The target is a DUF1269 domain-containing family protein from Kribbella.

Target sequence: MAEQDAEPVLGPIDLLVVEIPPSGPGPRGFAALLHLAERDLVRILDFEVLSKTTDGEISLITAEAEAMPELTRFAGSSSGLLDADDLREAGAFIAPGCKGVVVIYENEWIVSMEAVLRQEGARLVAAGRIPAADFEAALGQD

Starting minibinder sequence: RFLFIADREANPDLPDEEREFDTLAEAKAYARKRASEYRDSLEVEGLAVFLLMFPGRDGNSWLVLAMIYSRRGLVAQLEFRIIRL

Co-folded model of the target and the binder:
Amino acid sequence: MAEQDAEPVLGPIDLLVVEIPPSGPGPRGFAALLHLAERDLVRILDFEVLSKTTDGEISLITAEAEAMPELTRFAGSSSGLLDADDLREAGAFIAPGCKGVVVIYENEWIVSMEAVLRQEGARLVAAGRIPAADFEAALGQD
Amino acid sequence: RFLFIADREANPDLPDEEREFDTLAEAKAYARKRASEYRDSLEVEGLAVFLLMFPGRDGNSWLVLAMIYSRRGLVAQLEFRIIRL
């Protein structure tokens, strides 16, 4: 039966790269992400913290070593799904002298909704994403 | 032995391809190479390639997602498979 061999269905996966300047406020904004995860609206697949030196060198760091206590709640979410090459790619978005957070997450809410719809005899037959830039461009052309 | 698979149904802009490697690491590196070549073919500055590997339940296959991002969001996605022979 195909169900015994089926791969788990993954919901849509998204990535965030957040730049944290050296003099900026602490990362309290990630509490909002934690609240989404605690309510099973998203599932964090990888959470990594990196530093970019003034010379542009990228290194993986930990929140404990850098005294960023609001990020220590994510230490268990550092899964290694992102490898060194991925983190170097993310570093290109980050200004020299800054720290960065890279988050990969799954949008669990749509998986949950689809499961209920299926039990009711409905089917999710199409889904997609429109980047905000594309949406704004389409509206501006009218 | 590991088999890399690119399928045109999943990746309309890429030809079908199968290629064998001695190690999973070599197959992953090849997947990244192919994704980076595709990123470069877009001729857009500032694109980053993230290569995510998800193991199958039997431990003998991997779904490989290559996600190409700009600062404004996801630009393209490629899907490969790697299978242990």

All structures and binding outcomes here are computed predictions, with no affinity measurements behind them.

## Candidate 1: V49H

Binder V49, in strand 3, hydrogen-bonds through its backbone to target E89. Histidine here is predicted to destabilize the complex, so the starting design remains the template. The bond survives, leaving the contacts uninformative; histidine may simply suit a strand less well than valine.

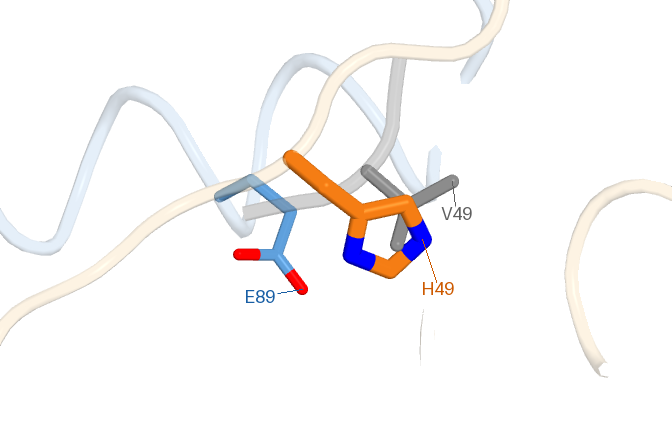
V49H beside target E89, with the old side chain gray, the new one orange and target residues blue. These views use one predicted model apiece and draw its polar contacts as dashes; the text goes by what most predictions agree on, which may be fewer bonds.

## Candidate 2: F50L/G56M

Binder F50, in strand 3, packs against target L15, D86, E89, A90 and F93, while loop residue G56 has no lasting contact. The pair is predicted to destabilize the complex and is dropped. L50 touches target L15, L82 and D86 but no longer E89, A90 or F93, and M56 gains nothing. Leucine probably underfills the site, although the edits are not separated.

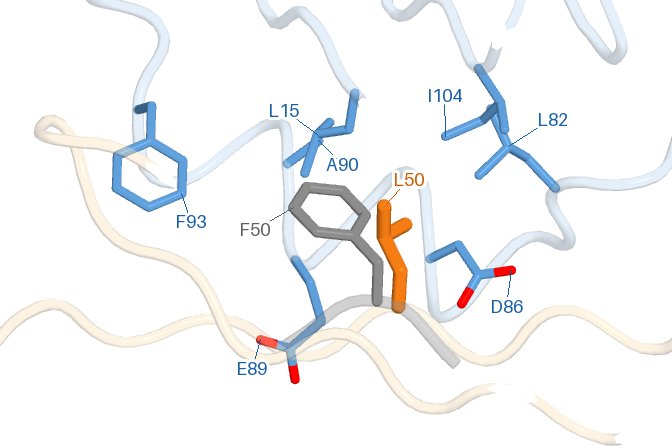
F50L among target L15, L82, D86, E89, A90, F93 and I104.

## Candidate 3: M53F

Binder M53, in strand 3, only grazes target L81. Destabilization is predicted, and methionine stays. F53 is equally peripheral, but binder K28 loses its salt bridge to target D83, suggesting that the rigid ring disturbs the binder's own packing.

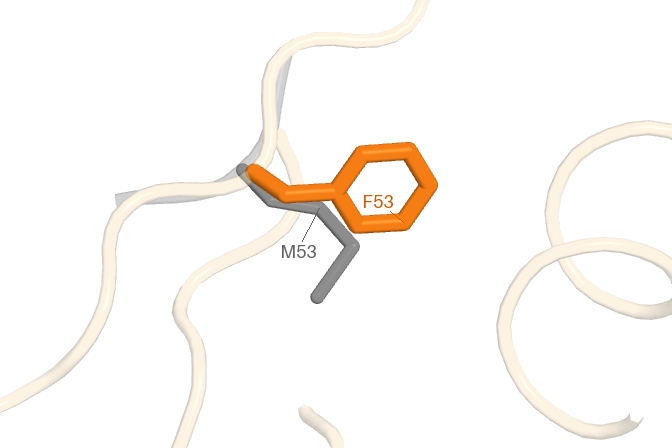
M53F, with no target residue near enough to draw.

## Candidate 4: F54Y/Y69F

Binder F54, in strand 3, rests on target L10, I13, L45 and L81. Binder Y69, in strand 4, packs on target L15 and hydrogen-bonds to its backbone. These edits are predicted to destabilize the complex greatly and are discarded. Y54 leaves the hydrophobic patch, while F69 keeps its packing but loses the bond. Either could be costly: one brings a hydroxyl to a nonpolar surface, and the other removes a hydroxyl that had a partner.

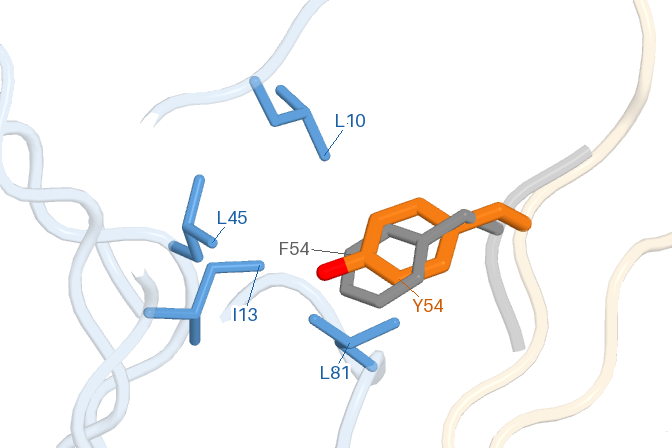
F54Y with target L10, I13, L45 and L81.

## Candidate 5: A10R/L74F

Both binder positions lie in loops, A10 without a persistent target contact and L74 just brushing target P131. Together the edits are predicted to stabilize the complex, and this candidate becomes the template. F74 packs on target R129, while R10 has no steady partner. Binder Y69 adds hydrogen bonds to target D14 and R129, and binder M67 now touches D14. An aromatic face against arginine is a plausible source of the gain, but neither edit is tested alone.

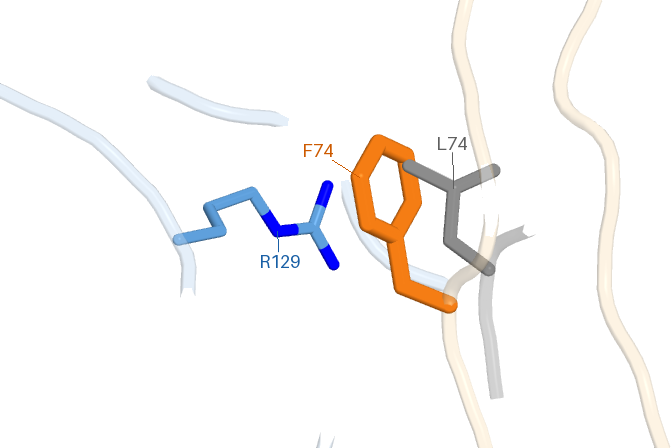
L74F beside target R129.

## Candidate 6: A48R

Binder A48, in strand 3, packs on target E89 and F93. Arginine is predicted to leave stability essentially unchanged and is not adopted. R48 also reaches target A92 and forms a salt bridge with E89, but binder R39 loses its own bridge to that glutamate. One ion pair apparently replaces another.

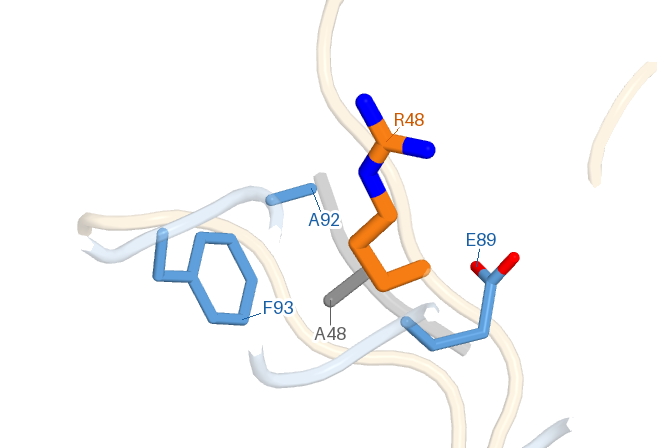
A48R with target E89, A92 and F93.

## Candidate 7: L52I/R71W

Binder L52, in strand 3, packs on target L81 and I104. Binder loop residue R71 lies against target F93 and hydrogen-bonds to the backbone of A92 and F93. The prediction is a destabilized complex, so the template stands. I52 keeps the same partners, though binder F54 slips off L81. W71 still touches F93 but makes neither hydrogen bond. Lost polar anchoring or altered branching at position 52 could be responsible.

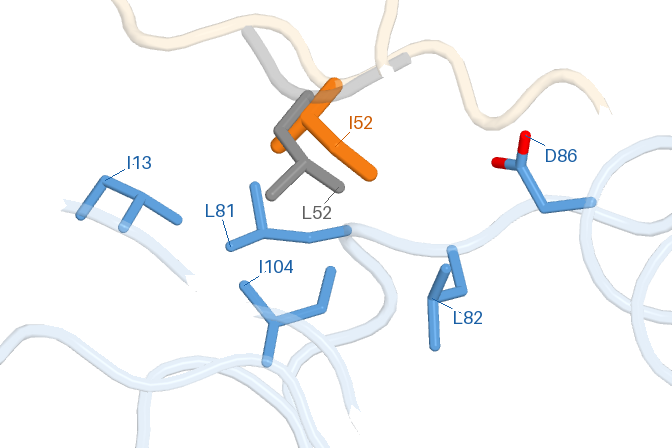
L52I among target I13, L81, L82, D86 and I104.

## Candidate 8: R32Y/F74E

From helix 1, binder R32 forms salt bridges with target D83, D85 and D86, while binder F74 lies on target R129. This combination is predicted to destabilize the complex severely and is rejected. Y32 offers only a hydrogen bond to target E89, and E74 sits close to the like-charged target D14. Binder R39 also loses E89, and binder Y69 its bonds to D14 and R129. Both edits probably worsen the charge match with this acidic surface.

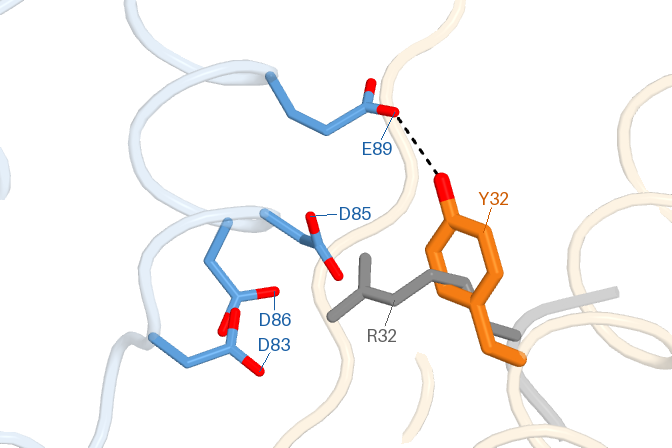
R32Y with target D83, D85, D86 and E89.

## Candidate 9: R81A

Binder R81, in strand 5, has no sustained contact with the target. Alanine is predicted neither to stabilize nor to destabilize the complex appreciably, and the template keeps arginine. A81 is likewise unengaged, consistent with a position that contributes little to the interface.

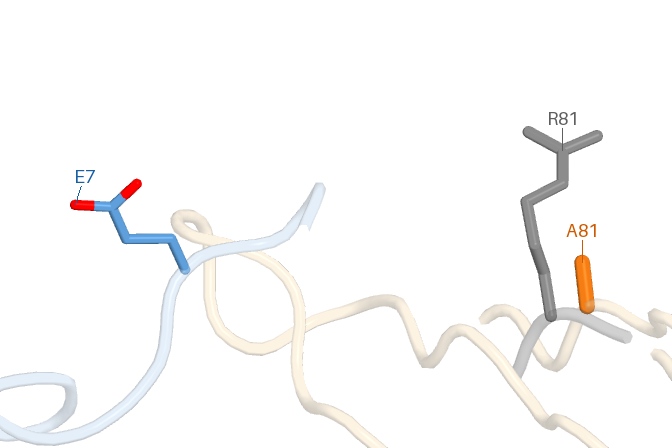
R81A with target E7.

## Candidate 10: F50A/S70V

In the template, binder F50 covers target L15, D86, E89 and A90, and binder loop residue S70 skims target F93. A large destabilization is predicted, and neither edit is kept. A50 hardly reaches the target, V70 remains marginal, and binder Y69 trades its hydrogen bonds for packing on target V17 and F93. Removing the ring likely leaves a cavity, though S70V may contribute.

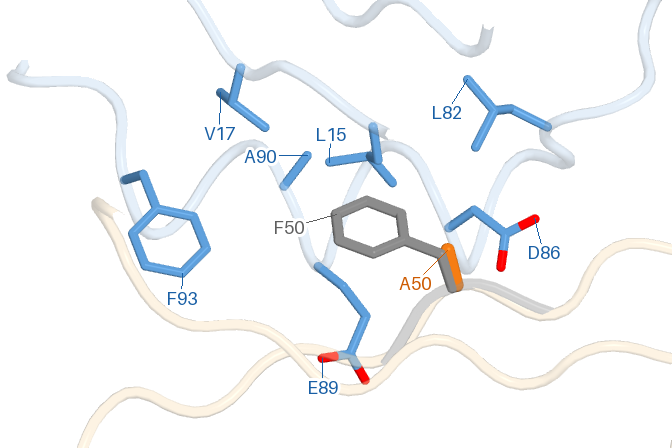
F50A among target L15, V17, L82, D86, E89, A90 and F93.

## Candidate 11: F50R/M67R

These edits replace binder F50, seated between target L15 and the D86–A90 stretch of helix, and binder M67, which packs from strand 4 on target I13 and D14. They are predicted to destabilize the complex sharply and are set aside. No reliable bound arrangement emerges, so new contacts cannot be assigned. Burying charges against hydrophobic residues is probably costly even with acids nearby.

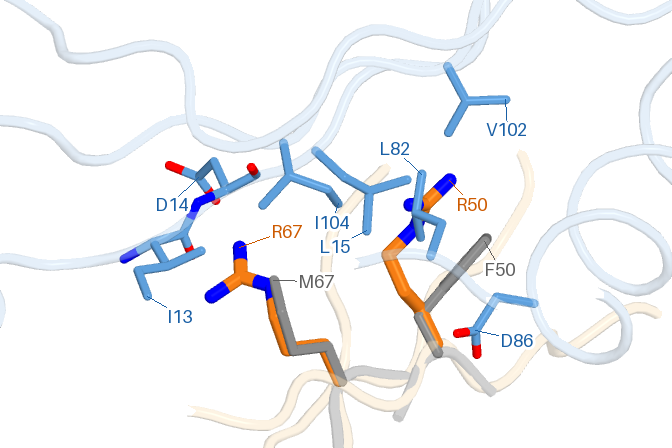
F50R/M67R laid onto the template's pose, with target I13, D14, L15, L82, D86, V102 and I104.

## Candidate 12: K28D/L63V

Binder K28, in helix 1, pairs with target D83, and binder L63, in strand 4, lightly touches target L10. The complex is predicted to be strongly destabilized, and the template is retained. D28 places a negative charge near D83, while V63 loses its slight contact. Turning attraction into repulsion is the likelier cause, although it is not isolated.

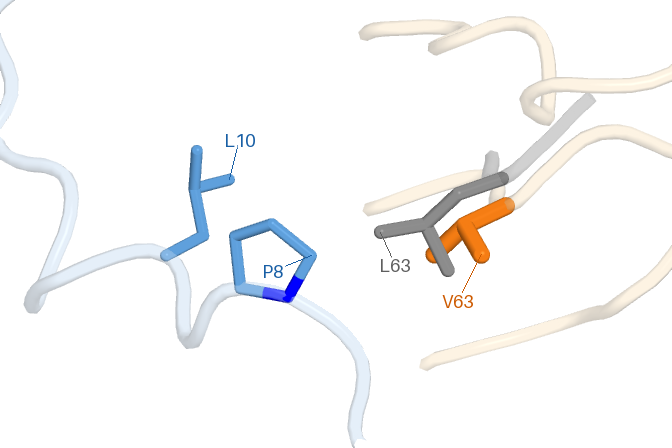
L63V with target P8 and L10.

## Candidate 13: R32H

Binder R32 bridges the target's D83, D85 and D86 cluster. Histidine alone is predicted to destabilize the complex greatly, so arginine stays. H32 makes no lasting target contact, and binder Y69 loses its bonds to target D14 and R129. Shorter and mostly neutral, histidine, like the earlier tyrosine, seems to lack the charge this cluster calls for.

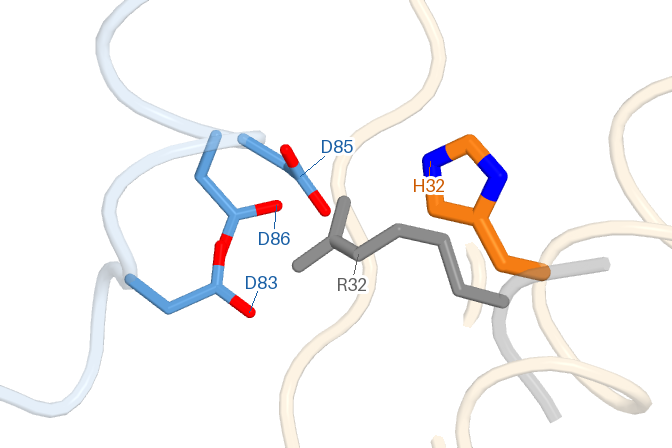
R32H with target D83, D85 and D86.

## Candidate 14: F50R/F54A

Binder F50 packs on target L15 and the neighboring helix, and binder F54 on target L10, I13, L45 and L81. Replacing both is predicted to destabilize the complex severely, and the candidate is dropped. The model finds no dependable placement for the binder. Losing both aromatic rings plausibly removes much of the hydrophobic contact that positions strand 3.

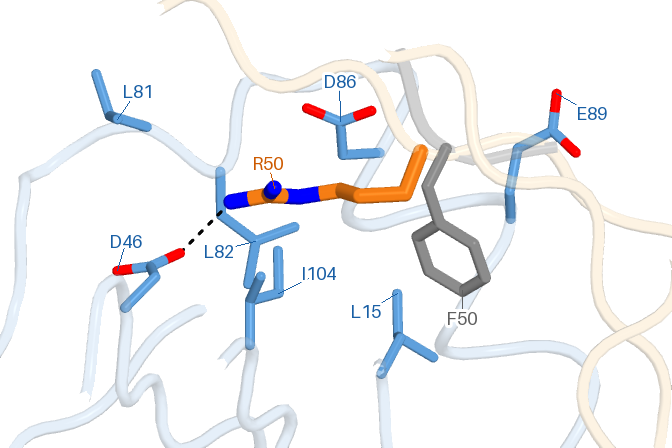
F50R with target L15, D46, L81, L82, D86, E89 and I104.

## Candidate 15: L51V

Binder L51, in strand 3, hydrogen-bonds through its backbone to target D86. Valine is predicted to stabilize the complex and joins A10R/L74F in the template. The backbone bond persists. Elsewhere, binder R57 bonds to the backbone of target D5, binder D58 packs on target A6, and binder L65 reaches target I13. Binder F54 loses I13, and binder R72 a salt bridge to target E136. Valine's preference for strands may settle this segment, making the benefit indirect.

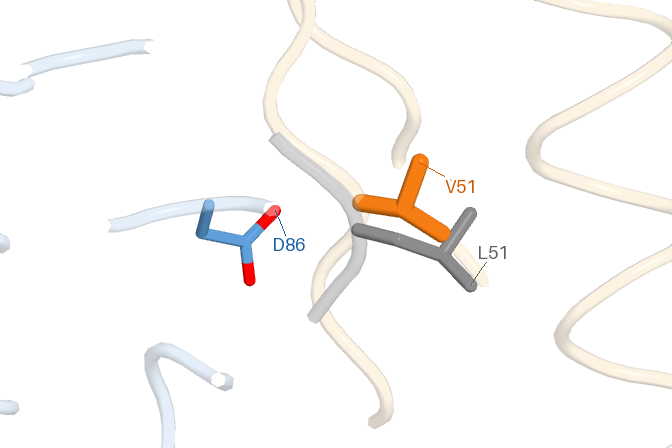
L51V beside target D86.

## Candidate 16: A48R/S61T

Binder A48 touches target E89 and F93, while binder S61, in strand 4, makes glancing contact with target A6. Predicted stability is about the same, and the template is unchanged. R48 again adds target A92 and takes over the E89 salt bridge from binder R39, and T61 stays peripheral. As before, the new ion pair seems to be an exchange with no net benefit.

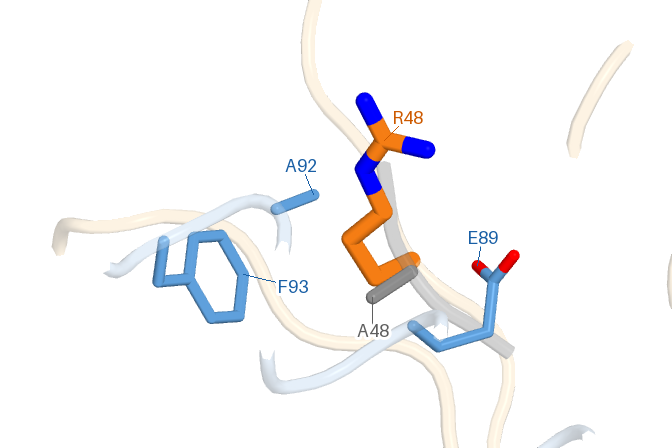
A48R with target E89, A92 and F93.

## Candidate 17: R39Y/L52Q

Binder R39, in helix 1, pairs with target E89, and binder L52 packs on target L81 and I104. The edits are predicted to destabilize the complex substantially and are not carried forward. Y39 has no steady partner. Q52 keeps its neighbors and adds a hydrogen bond to target D86. That bond apparently cannot offset the lost salt bridge, the placement of an amide against hydrophobic side chains, or both.

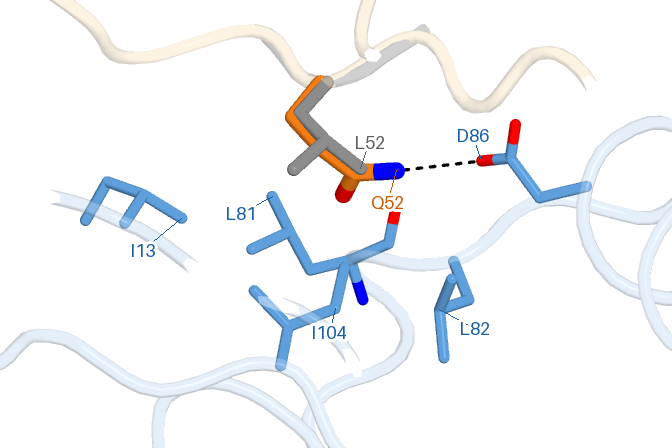
L52Q among target I13, L81, L82, D86 and I104.

## Candidate 18: Y69N/Q77D

Binder Y69 packs on target L15 and hydrogen-bonds to its backbone and to target D14. Binder Q77, in strand 5, sits at the fringe of target R129. This pair is predicted to destabilize the complex, so the template stands. N69 only grazes target L15 and F93, and D77 forms no salt bridge with R129. Binder R10 also loses the bridge to target E7 that it makes in this template. Asparagine is probably too short to replace tyrosine, although Q77D may share the cost.

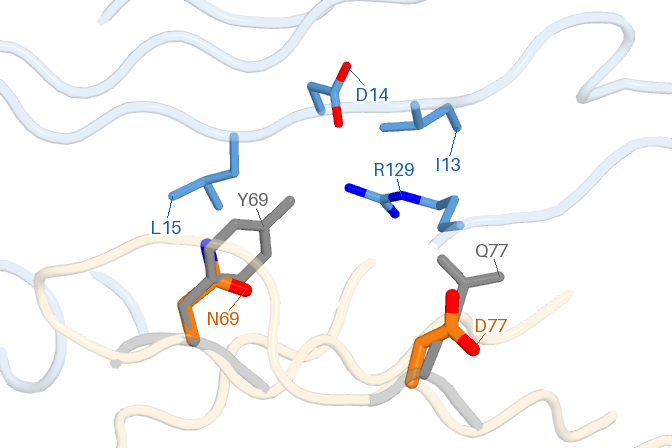
Y69N/Q77D with target I13, D14, L15 and R129.

## The resulting design and the target's preferences

The best design is candidate 15, carrying A10R/L51V/L74F. Its interface is modelled with confidence, and its complex is predicted to be far more stable than the starting one.

Final sequence: RFLFIADRERNPDLPDEEREFDTLAEAKAYARKRASEYRDSLEVEGLAVFVLMFPGRDGNSWLVLAMIYSRRGFVAQLEFRIIRL

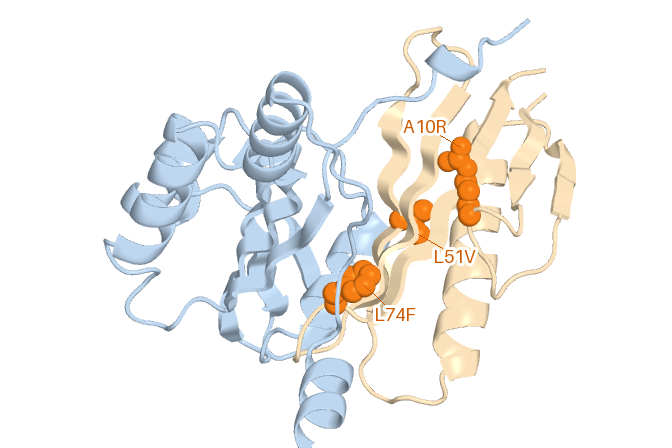
The final complex, with the target pale blue, the binder pale orange and side chains that differ from the start as orange spheres.

The predictions favor a hydrophobic face on binder strand 3: F50 against target L15 and the adjacent helix, L52 on target L81 and I104, and F54 on target L10, L45 and L81. Between them, binder positions 49 and 51 bond through their backbones to target E89 and D86, and valine is the better residue tried at each.

Positive charge on binder helix 1 complements the target's acids, with K28 at D83, R32 across D83, D85 and D86, and R39 at E89. The evidence is clearest for R32, which was edited alone. An extra arginine at binder position 48 brings no predicted gain.

At the edges, the favored design has binder M67 on target I13 and D14, Y69 bonding to target D14 and the L15 backbone, R71 bonding to the backbone of target A92 and F93, and F74 on target R129. Binder R10 and R57 hold the target's N-terminal segment.

The predictions argue against smaller or more polar residues on the hydrophobic face, acids near target D14 or D83, and loss of the hydrogen bonds from binder Y69 and R71, though these cautions rest largely on paired edits.